The starting design was a 79-residue minibinder, modelled against an HDOD domain-containing protein from Shewanella.

Target: MANYTLSAKSITDATQSAQFDLLIKNVPVPEIREILKHDDPINELYRLVRNDAALAALFLRVANSASLPVVKHFDDLKRAITKLGTLRSVNLIITYMLRQLLPSSAYDVSTQLIDYSIDTAIALDSIQRKPSSYITGISLFGGAMLVAGYADHMGINVTIGECTALNLELLPVFIRHWSFPEETLQAIELYLANEHSSIALAISAVAHKHRLSPFPGVDSSLPERQIIEVVSCINANLFF

Starting binder: MSDLNGSREANLDFIRYLMTEAFPPEDREVMREFGVAEGIERMSDEELNALANALERYLMFGPRMPAILRRILRRFLGR

Modelled complex:
């Protein structure tokens, strides 16, 4: 019964209706990344973050894992942003906004999907270290996010396994509707064609860490020690 | 996502910031109801870090769900 309402076809058809924008909202990735090109990007980030107490709290917590003094003033927030740097700050803001978009009615599933997305972003960034690596990695569970958004809209209960099982099949649908850098779109196309070993390794490491046995897109030919090495990087490299 | 490993001081300040500034009034009242200000002083470093990670996840998802916040606080403070 539930499988017929959560099919890739049903979700794809829903994304082509006038109601798609009601299922999942976009994160303004290009607008946030444009800050990297500003004359004073640290100050622009500070102005953005200081007006959101929850985001400010997140920045202070992340920066304090890197041994900054713990102080609850705006001056400390600017030091936190400076310590993280502009790229990591942009990535953290995008991650925060992504978490705000998933349904709270499915809190446990949404939390797990975001955790997998962040782990994939950390994994891919550790493997290839390109400016687009984090954003590419965070997009790789977008198909599963579509399942969760669709299920919430339809009033259907969904498990994490149901979301991840359809992820790869729905990923092309997801990337069509979000504004991603061209480099990310090209990387995802190569991955879907089994031609992107770094993404395959990142996905395999996340699946291994979280014990996602039936997870489409895992590359079983990869050596276990290489996978475990990436898992260690995820565990040690919190957001960065 | 891997959980953050914060120092005791950093985790205390984070939770106090949530209680006084970052959470909306409804969530701040739930924090007061559970005696969080006093409870965190008695927690081990490991318990405190686990609570801070749980509250970070709650904060990131949207502090408009007091029932979830109560579930988290019951797990750590036994209410």
């Amino acid at each position: 019964m539930a499988n017929y309402t959560l099919s890739a076809k049903s979700i794809t058809d829903a994304t082509q209706s006038a109601q798609f924008d009601l299922l999942i909202k976009n994160v303004p990735v290009p607008e946030i990344r444009e800050i990297l090109k500003h004359d004073d990007p640290i100050n622009e980030l500070y102005r953005l973050v200081r007006n959101d107490a929850a985001l400010a709290a997140l920045f202070l917590r992340v920066a304090n894992s890197a041994s900054l003094p713990v102080v609850k003033h705006f001056d400390d927030l600017k030091r936190a942003i400076t310590k993280l740097g502009t790229l990591r700050s942009v990535n953290l803001i995008i991650t925060y906004m992504l978490r705000q978009l998933l349904p709270s009615s499915a809190y446990d599933v949404s939390t797990q999907l975001i955790d997998y997305s962040i782990d994939t972003a950390i994994a891919l960034d550790s493997i290839q270290r390109k400016p687009s690596s984090y954003i590419t990695g965070i997009s790789l569970f977008g198909g599963a996010m579509l399942v969760a958004g669709y299920a919430d809209h339809m009033g259907i209960n969904v498990t994490i396994g149901e979301c991840t099982a359809l992820n790869l099949e729905l990923l092309p649908v997801f990337i069509r509707h979000w504004s991603f850098p061209e480099e990310t779109l090209q990387a995802i196309e190569l991955y879907l064609a089994n031609e992107h070993s770094s993404i395959a390794l990142a996905i395999s490491a996340v699946a291994h860490k979280h014990r996602l046995s039936p997870f489409p897109g895992v590359d079983s030919s990869l050596p276990e020690r290489q996978i475990i090495e990436v898992v260690s990087c995820i565990n040690a490299n919190l957001f960065f | 996502m891997s959980d953050l490993n914060g120092s005791r001081e950093a985790n205390l300040d984070f939770i106090r910031y949530l209680m006084t500034e970052a959470f909306p009034p409804e969530d701040r009242e739930v924090m007061r109801e559970f005696g969080v200000a006093e409870g965190i002083e008695r927690m081990s470093d490991e318990e405190l870090n686990a609570l801070a990670n749980a509250l970070e996840r709650y904060l990131m998802f949207g502090p408009r769900m007091p029932a979830i916040l109560r579930r988290i606080l019951r797990r750590f403070l036994g209410r």

The binder's first and fourth helices lay against the target helix bearing Ala57, Leu58 and Arg61. The loop after its fourth helix, along with the fifth helix, reached a second patch around target Tyr107. All structures and binding outcomes here were computed, not measured.

## Round 1: F14Y/A22I

In the binder's first helix, Phe14 rested on target Ala57 and Arg61, and Ala22 on target Ala53. The takeaway for F14Y/A22I: predicted binding deteriorated sharply. No reliable pose emerged, though larger side chains may have been hard to fit so close to the target helix. The starting design remained the current lead.

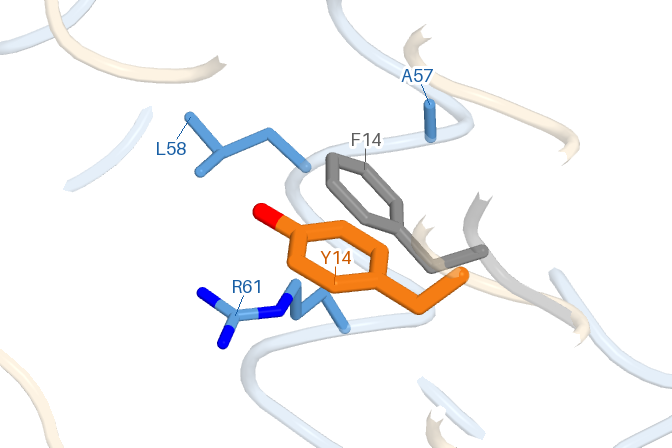
F14Y beside target Ala57, Leu58 and Arg61, with the old side chain gray, the new one orange and target residues blue. Each close-up shows one of several predicted models, with close polar atoms joined by dashes; the text goes by what most predictions agree on, which may be fewer bonds.

## Round 2: A22M/I68T

Binder Ala22 touched target Ala53, while Ile68, in the binder's fifth helix, leaned on target Tyr107. The variant was predicted to bind far less avidly than the current lead. It could not be placed with confidence, so crowding at position 22 was only a possible explanation.

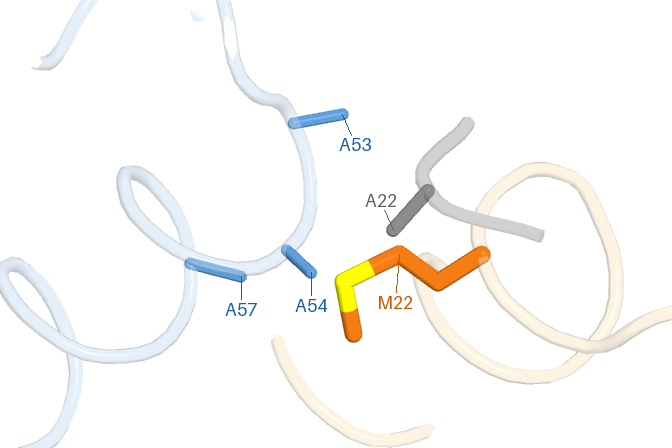
A22M near target Ala53, Ala54 and Ala57.

## Round 3: A22G/F61R/I68E

The same two positions changed along with binder Phe61, a loop residue nestled among target Leu102, Pro103, Ser104, Tyr107 and Ser110. Introducing these mutations left predicted affinity about unchanged, and they were not kept.

The arginine reached a different patch, forming a salt bridge with target Asp115. Binder Gly22 made a backbone hydrogen bond with target Ala54, and Glu68 still touched target Tyr107. New contacts may have offset lost ones.

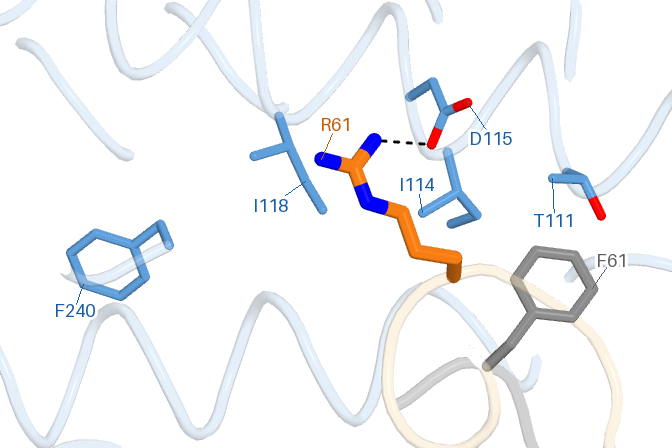
F61R with target Ile114, Asp115 and Ile118.

## Round 4: G6N/D13E/I68V

Gly6, in the binder's opening loop, had no steady partner. Binder Asp13 lay against target Val70 and Lys72, and Ile68 against target Tyr107. The computed binding outlook was positive, and this became the current lead.

Binder Asn6 hydrogen-bonded to the backbone of target Arg61 and touched Ser65 nearby, while the two conservative replacements kept their partners. The added amide was a plausible contributor, though it was not tested alone.

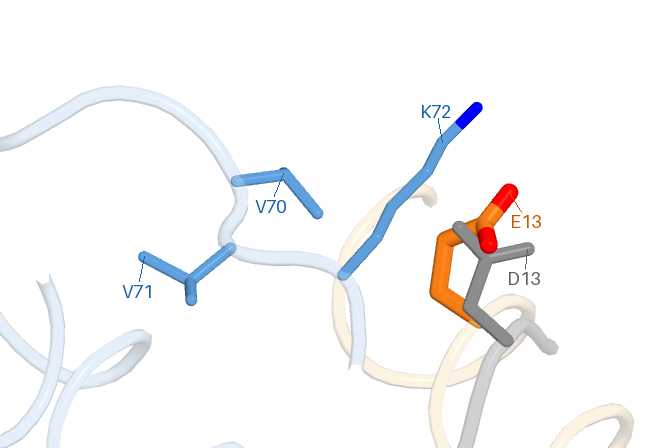
D13E beside target Val70, Val71 and Lys72.

## Round 5: D3K/Y58F/V68A

Binder Asp3 grazed target Asn237. Binder Tyr58 and Val68 held target Tyr107, through a backbone hydrogen bond and packing respectively. With these mutations, binding was expected to be compromised. The pose shifted and neither Phe58 nor Ala68 of the binder kept a steady contact, suggesting less support around target Tyr107.

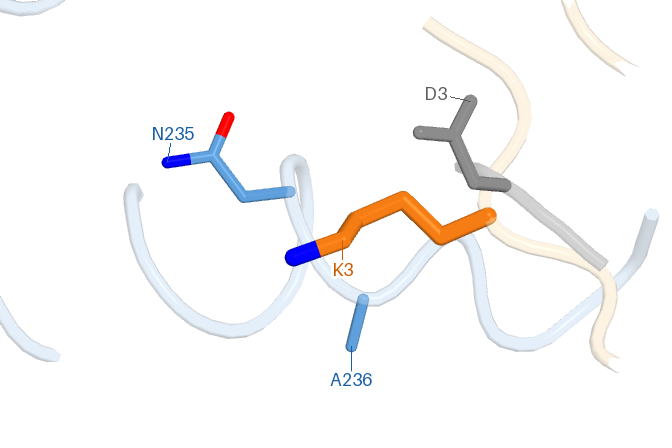
D3K near target Asn235 and Ala236.

## Round 6: S2M/F14G/R71N

Binder Ser2 hydrogen-bonded to target Asp119, Phe14 covered target Ala57 and Arg61, and Arg71 paired with target Asp108. The modelled effect on the binder's hold: much looser.

Binder Met2 found target Phe240, but positions 14 and 71 lost contact, and the salt bridge from binder Glu56 to target Arg61 disappeared. Glycine may have both left a gap and made the helix less stable.

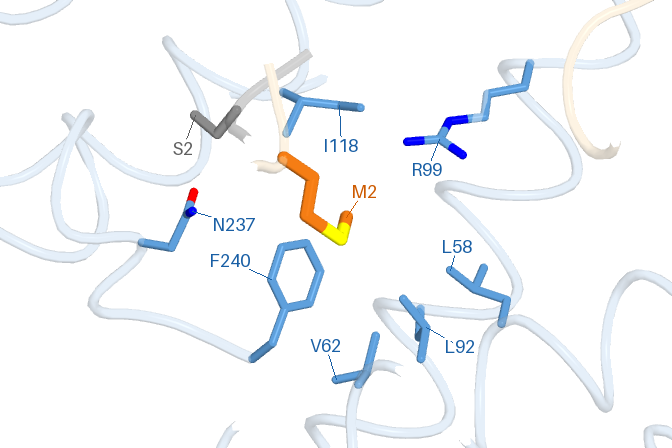
S2M with target residues including Asn237 and Phe240.

## Round 7: E21K/E56I

Binder Glu21 only brushed target Ala53 and Phe74, whereas Glu56, in the fourth helix, lay on target Leu58 and formed that salt bridge with Arg61. The takeaway here was a steep fall in predicted binding. There was no dependable pose to inspect, but removing the target arginine's charge partner was a reasonable suspect.

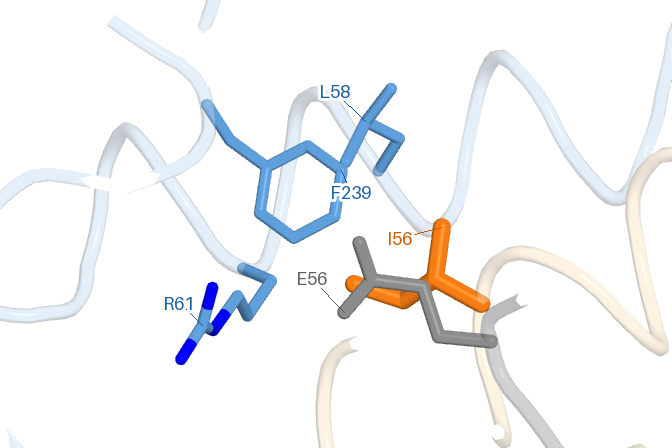
E56I beside target Leu58, Arg61 and Phe239.

## Round 8: N6Q/Y17T/R71W

Binder Asn6 bonded to the backbone of target Arg61, Tyr17 rested on target Ala57 and His73, and Arg71 paired with target Asp108. This variant was expected to bind much less avidly than the current lead.

Binder Gln6 preserved the hydrogen bond, but Thr17 scarcely reached the target and Trp71 had no steady partner. Losing both aromatic packing and a salt bridge probably hurt.

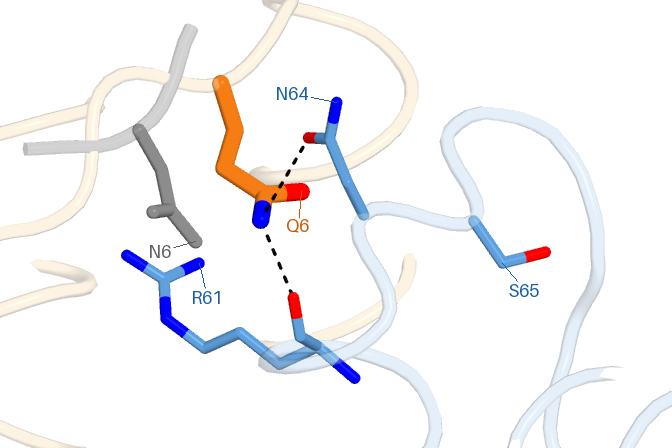
N6Q with target Arg61, Asn64 and Ser65.

## Round 9: A22G/F61R/M65N

Binder Ala22 sat on target Ala53, while the binder's Phe61 and Met65 shared the patch around target Tyr107. Introducing these mutations decreased predicted affinity.

This time the arginine hydrogen-bonded to target Thr111 without bridging to Asp115. Binder Asn65 made no lasting contact, and binder Arg57 lost its own bridge to target Asp115. Unlike in round 3, little seemed to compensate for the lost packing.

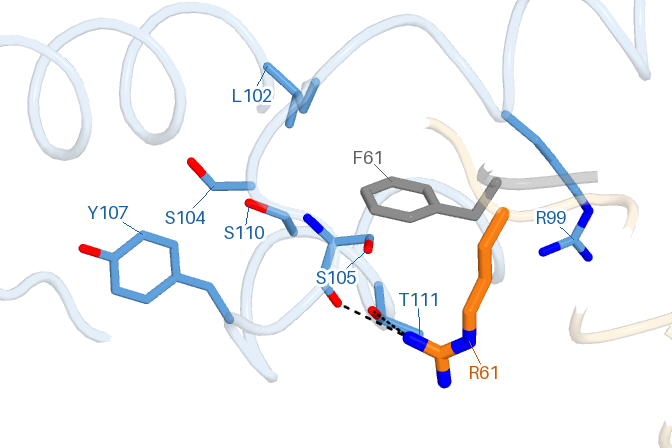
F61R among target Leu102, Tyr107, Ser110 and Thr111.

## Round 10: S2K/N6Y/M60D

Binder Ser2 and Asn6 hydrogen-bonded to target Asp119 and Arg61 respectively. Binder Met60 lay on target Leu58, its backbone bonded to target Arg99. The predicted outlook was strongly negative, with no trustworthy pose. Burying an aspartate against leucine could have been costly, as could disturbing the opening loop's hydrogen bonds.

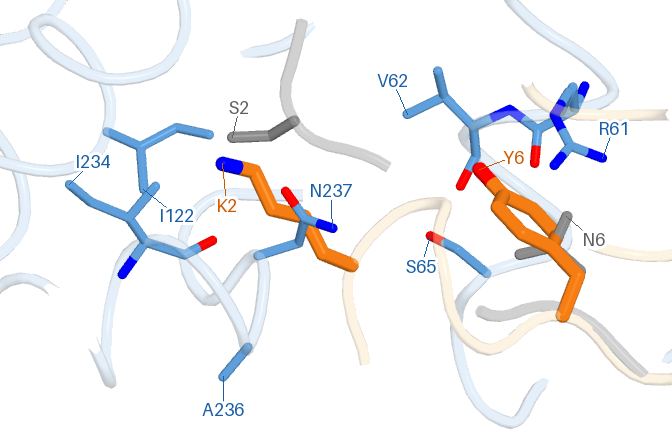
S2K and N6Y with target residues including Arg61, Ser65 and Asn237.

## Round 11: D3E/N5K/F61I

Binder Asp3 and Asn5 had little or no contact, while Phe61 pressed against target Leu102, Tyr107 and Ser110. With these mutations, binding was expected to improve, and the variant became the current lead.

Binder Ile61 kept those partners and added target Thr111, and neighbouring Gly62 gained backbone hydrogen bonds with target Arg99 and Leu102. Binder Glu3 and Lys5 hardly engaged. A more compact hydrophobic side chain may have let the loop settle closer, though the three mutations were not separated.

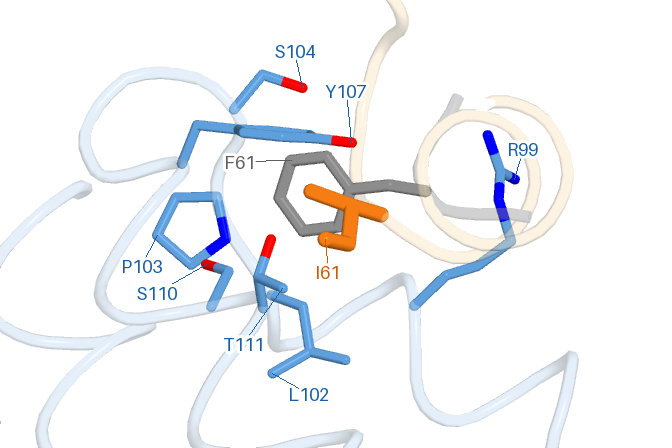
F61I among target Arg99, Leu102, Tyr107 and Thr111.

## Round 12: N6L/I61R

Binder Asn6 held the backbone of target Arg61, and Ile61 occupied the patch beside target Leu102 and Tyr107. The computed effect on the binder's hold: far looser.

Binder Leu6 still packed, but its side chain could not hydrogen-bond. The new arginine bridged to target Asp115, as in round 3, while the binder lost backbone bonds to target Tyr107 and Arg99. Here the bridge apparently could not repay the losses.

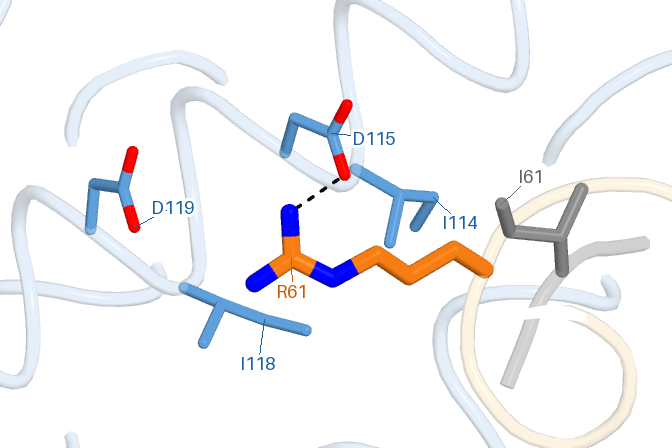
I61R with target Ile114, Asp115, Ile118 and Asp119.

## Round 13: L4R/A10Q/Y58F

Binder Leu4 touched target Arg61, Val62 and Leu238, Ala10 met target Asn64 and Val70, and Tyr58 held target Tyr107. The takeaway for this trio: modelled binding deteriorated.

Binder Arg4 bonded to the backbone of target Phe239 but sat near the like charge of target Arg61. Binder Gln10 no longer touched target Val70, and Phe58 kept the tyrosine's contacts. These changes did not single out a cause.

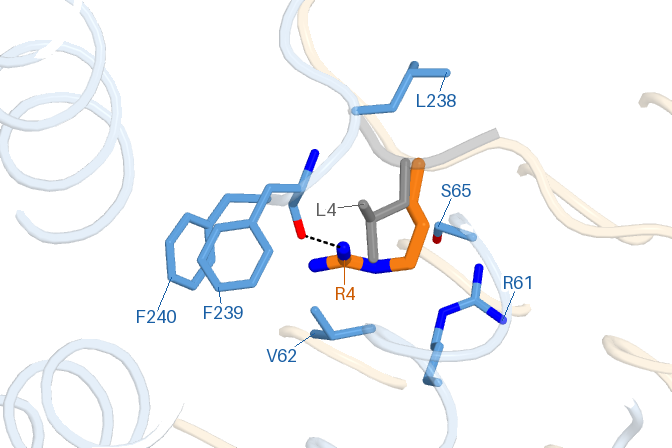
L4R near target Arg61, Val62, Phe239 and Phe240.

## Round 14: S2R/N6S/M60I

Binder Ser2 and Asn6 tethered the opening loop to target Asp119 and Arg61, while Met60 reached target Leu58, Thr95, Ile114 and Ile118. The variant was predicted to bind far less avidly than the current lead.

The pose moved, both tethers vanished, and binder Ile60 retained only target Leu58. Branched isoleucine probably lacked methionine's flexible reach.

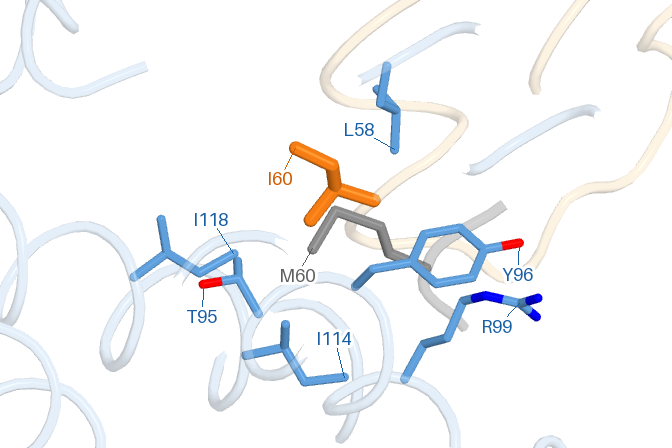
M60I among target Leu58, Thr95, Ile114 and Ile118.

## Round 15: M1Y/N49Y/A52Y

Binder Met1 lay on target Asp115, its backbone bonded to target Asp119, Lys209 and His210. Binder Asn49 and Ala52, in the fourth helix, skimmed target Arg61. Introducing three tyrosines greatly decreased predicted affinity. The binder's placement became uncertain, perhaps because the rings crowded that arginine.

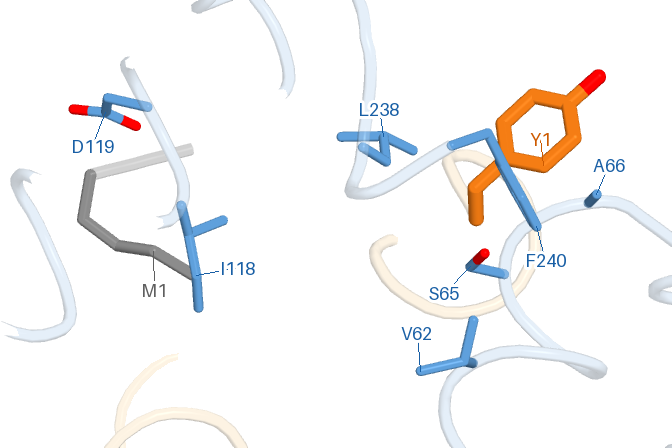
M1Y with target residues including Ile118, Asp119 and Phe240.

## Round 16: A52W/I61A

Binder Ala52 sat just within reach of target Arg61, and Ile61 contacted target Leu102, Tyr107, Ser110 and Thr111. The modelled outlook was strongly negative. No convincing pose was found, but the pair may have added bulk where space was short and removed it where packing was needed.

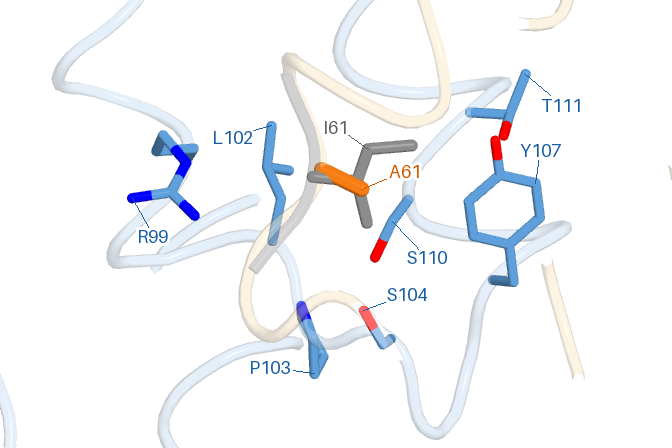
I61A among target Leu102, Tyr107, Ser110 and Thr111.

## Round 17: N6E/A22W/A52E

Binder Asn6 bonded to target Arg61, Ala52 grazed the same residue, and Ala22 faced target Ala53. With these mutations, binding was expected to be severely compromised. Without a reliable pose the cause stayed open, although every variant that enlarged position 22 had fared similarly.

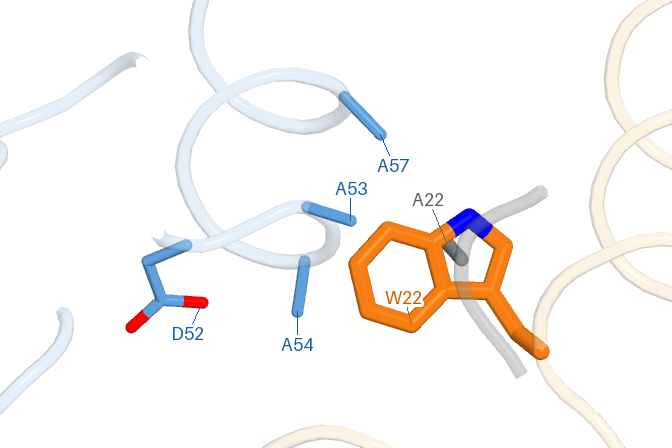
A22W near target Asp52, Ala53, Ala54 and Ala57.

## Round 18: L4R/M65R

Binder Leu4 lay against target Arg61, Val62 and Leu238, and Met65 against target Ser104. The predicted effect on the binder's hold: tighter, making this the current lead.

Binder Arg4 hydrogen-bonded to target Ser65, despite the nearby charge of target Arg61. Binder Arg65 and the backbone of Gly62 both bonded to target Ser104. These polar contacts plausibly helped, but L4R had also appeared in the setback of round 13, so its individual value remained unclear.

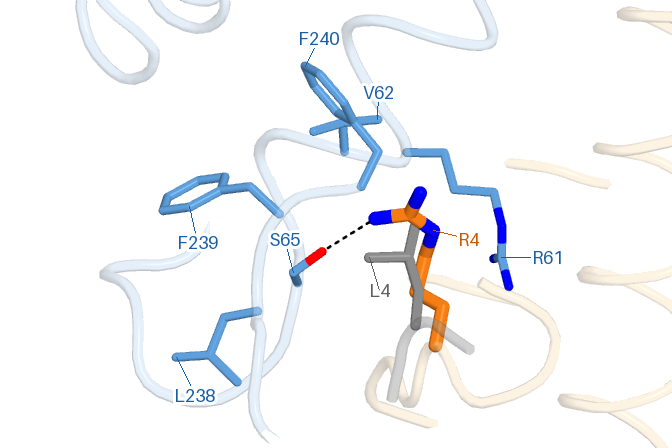
L4R beside target Arg61, Val62 and Ser65.

## What the predictions favored

The round 18 design was the best overall, with a confidently modelled interface and far better predicted binding than the start. It carried G6N/D13E/I68V, D3E/N5K/F61I and L4R/M65R.

Final binder: MSERKNSREANLEFIRYLMTEAFPPEDREVMREFGVAEGIERMSDEELNALANALERYLMIGPRRPAVLRRILRRFLGR

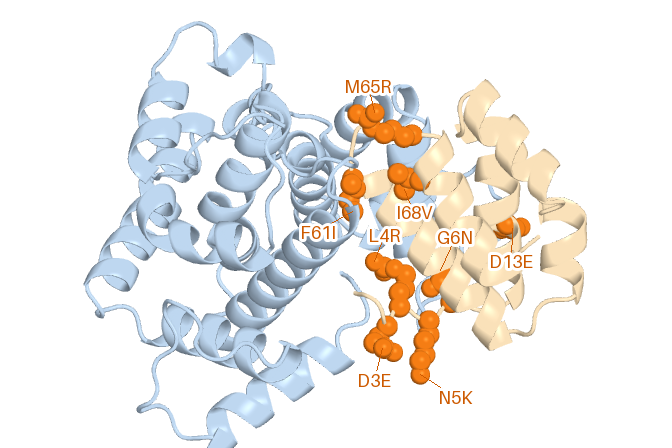
The final complex, with the target pale blue, the binder pale orange and side chains that differ from the start as orange spheres.

Around target Arg61 and its helix, the predictions favored a mix of packing and polar partners. The binder supplied aromatic rings at Phe14 and Tyr17, a negative charge at Glu56, and hydrogen-bonding amides at Asn6, Asn11 and Asn53. Its long, nonpolar Met60 spanned target Leu58 and Ile114.

Around target Tyr107, they favored medium-sized hydrophobic side chains, as in binder Ile61 and Val68, with Tyr58 retained and the loop close enough to hydrogen-bond to target Leu102 and Ser104. Binder Arg57 and Arg71 complemented target Asp115 and Asp108, while binder Arg4 and Arg65 each found a target serine.

Because mutations always came in groups, the cautions were inferences too. The predictions favored keeping binder positions 22 and 52 small, and avoiding a shorter or charged residue at 60, arginine or alanine at 61, and the loss of the first helix's aromatic rings or the salt bridges at 56 and 71.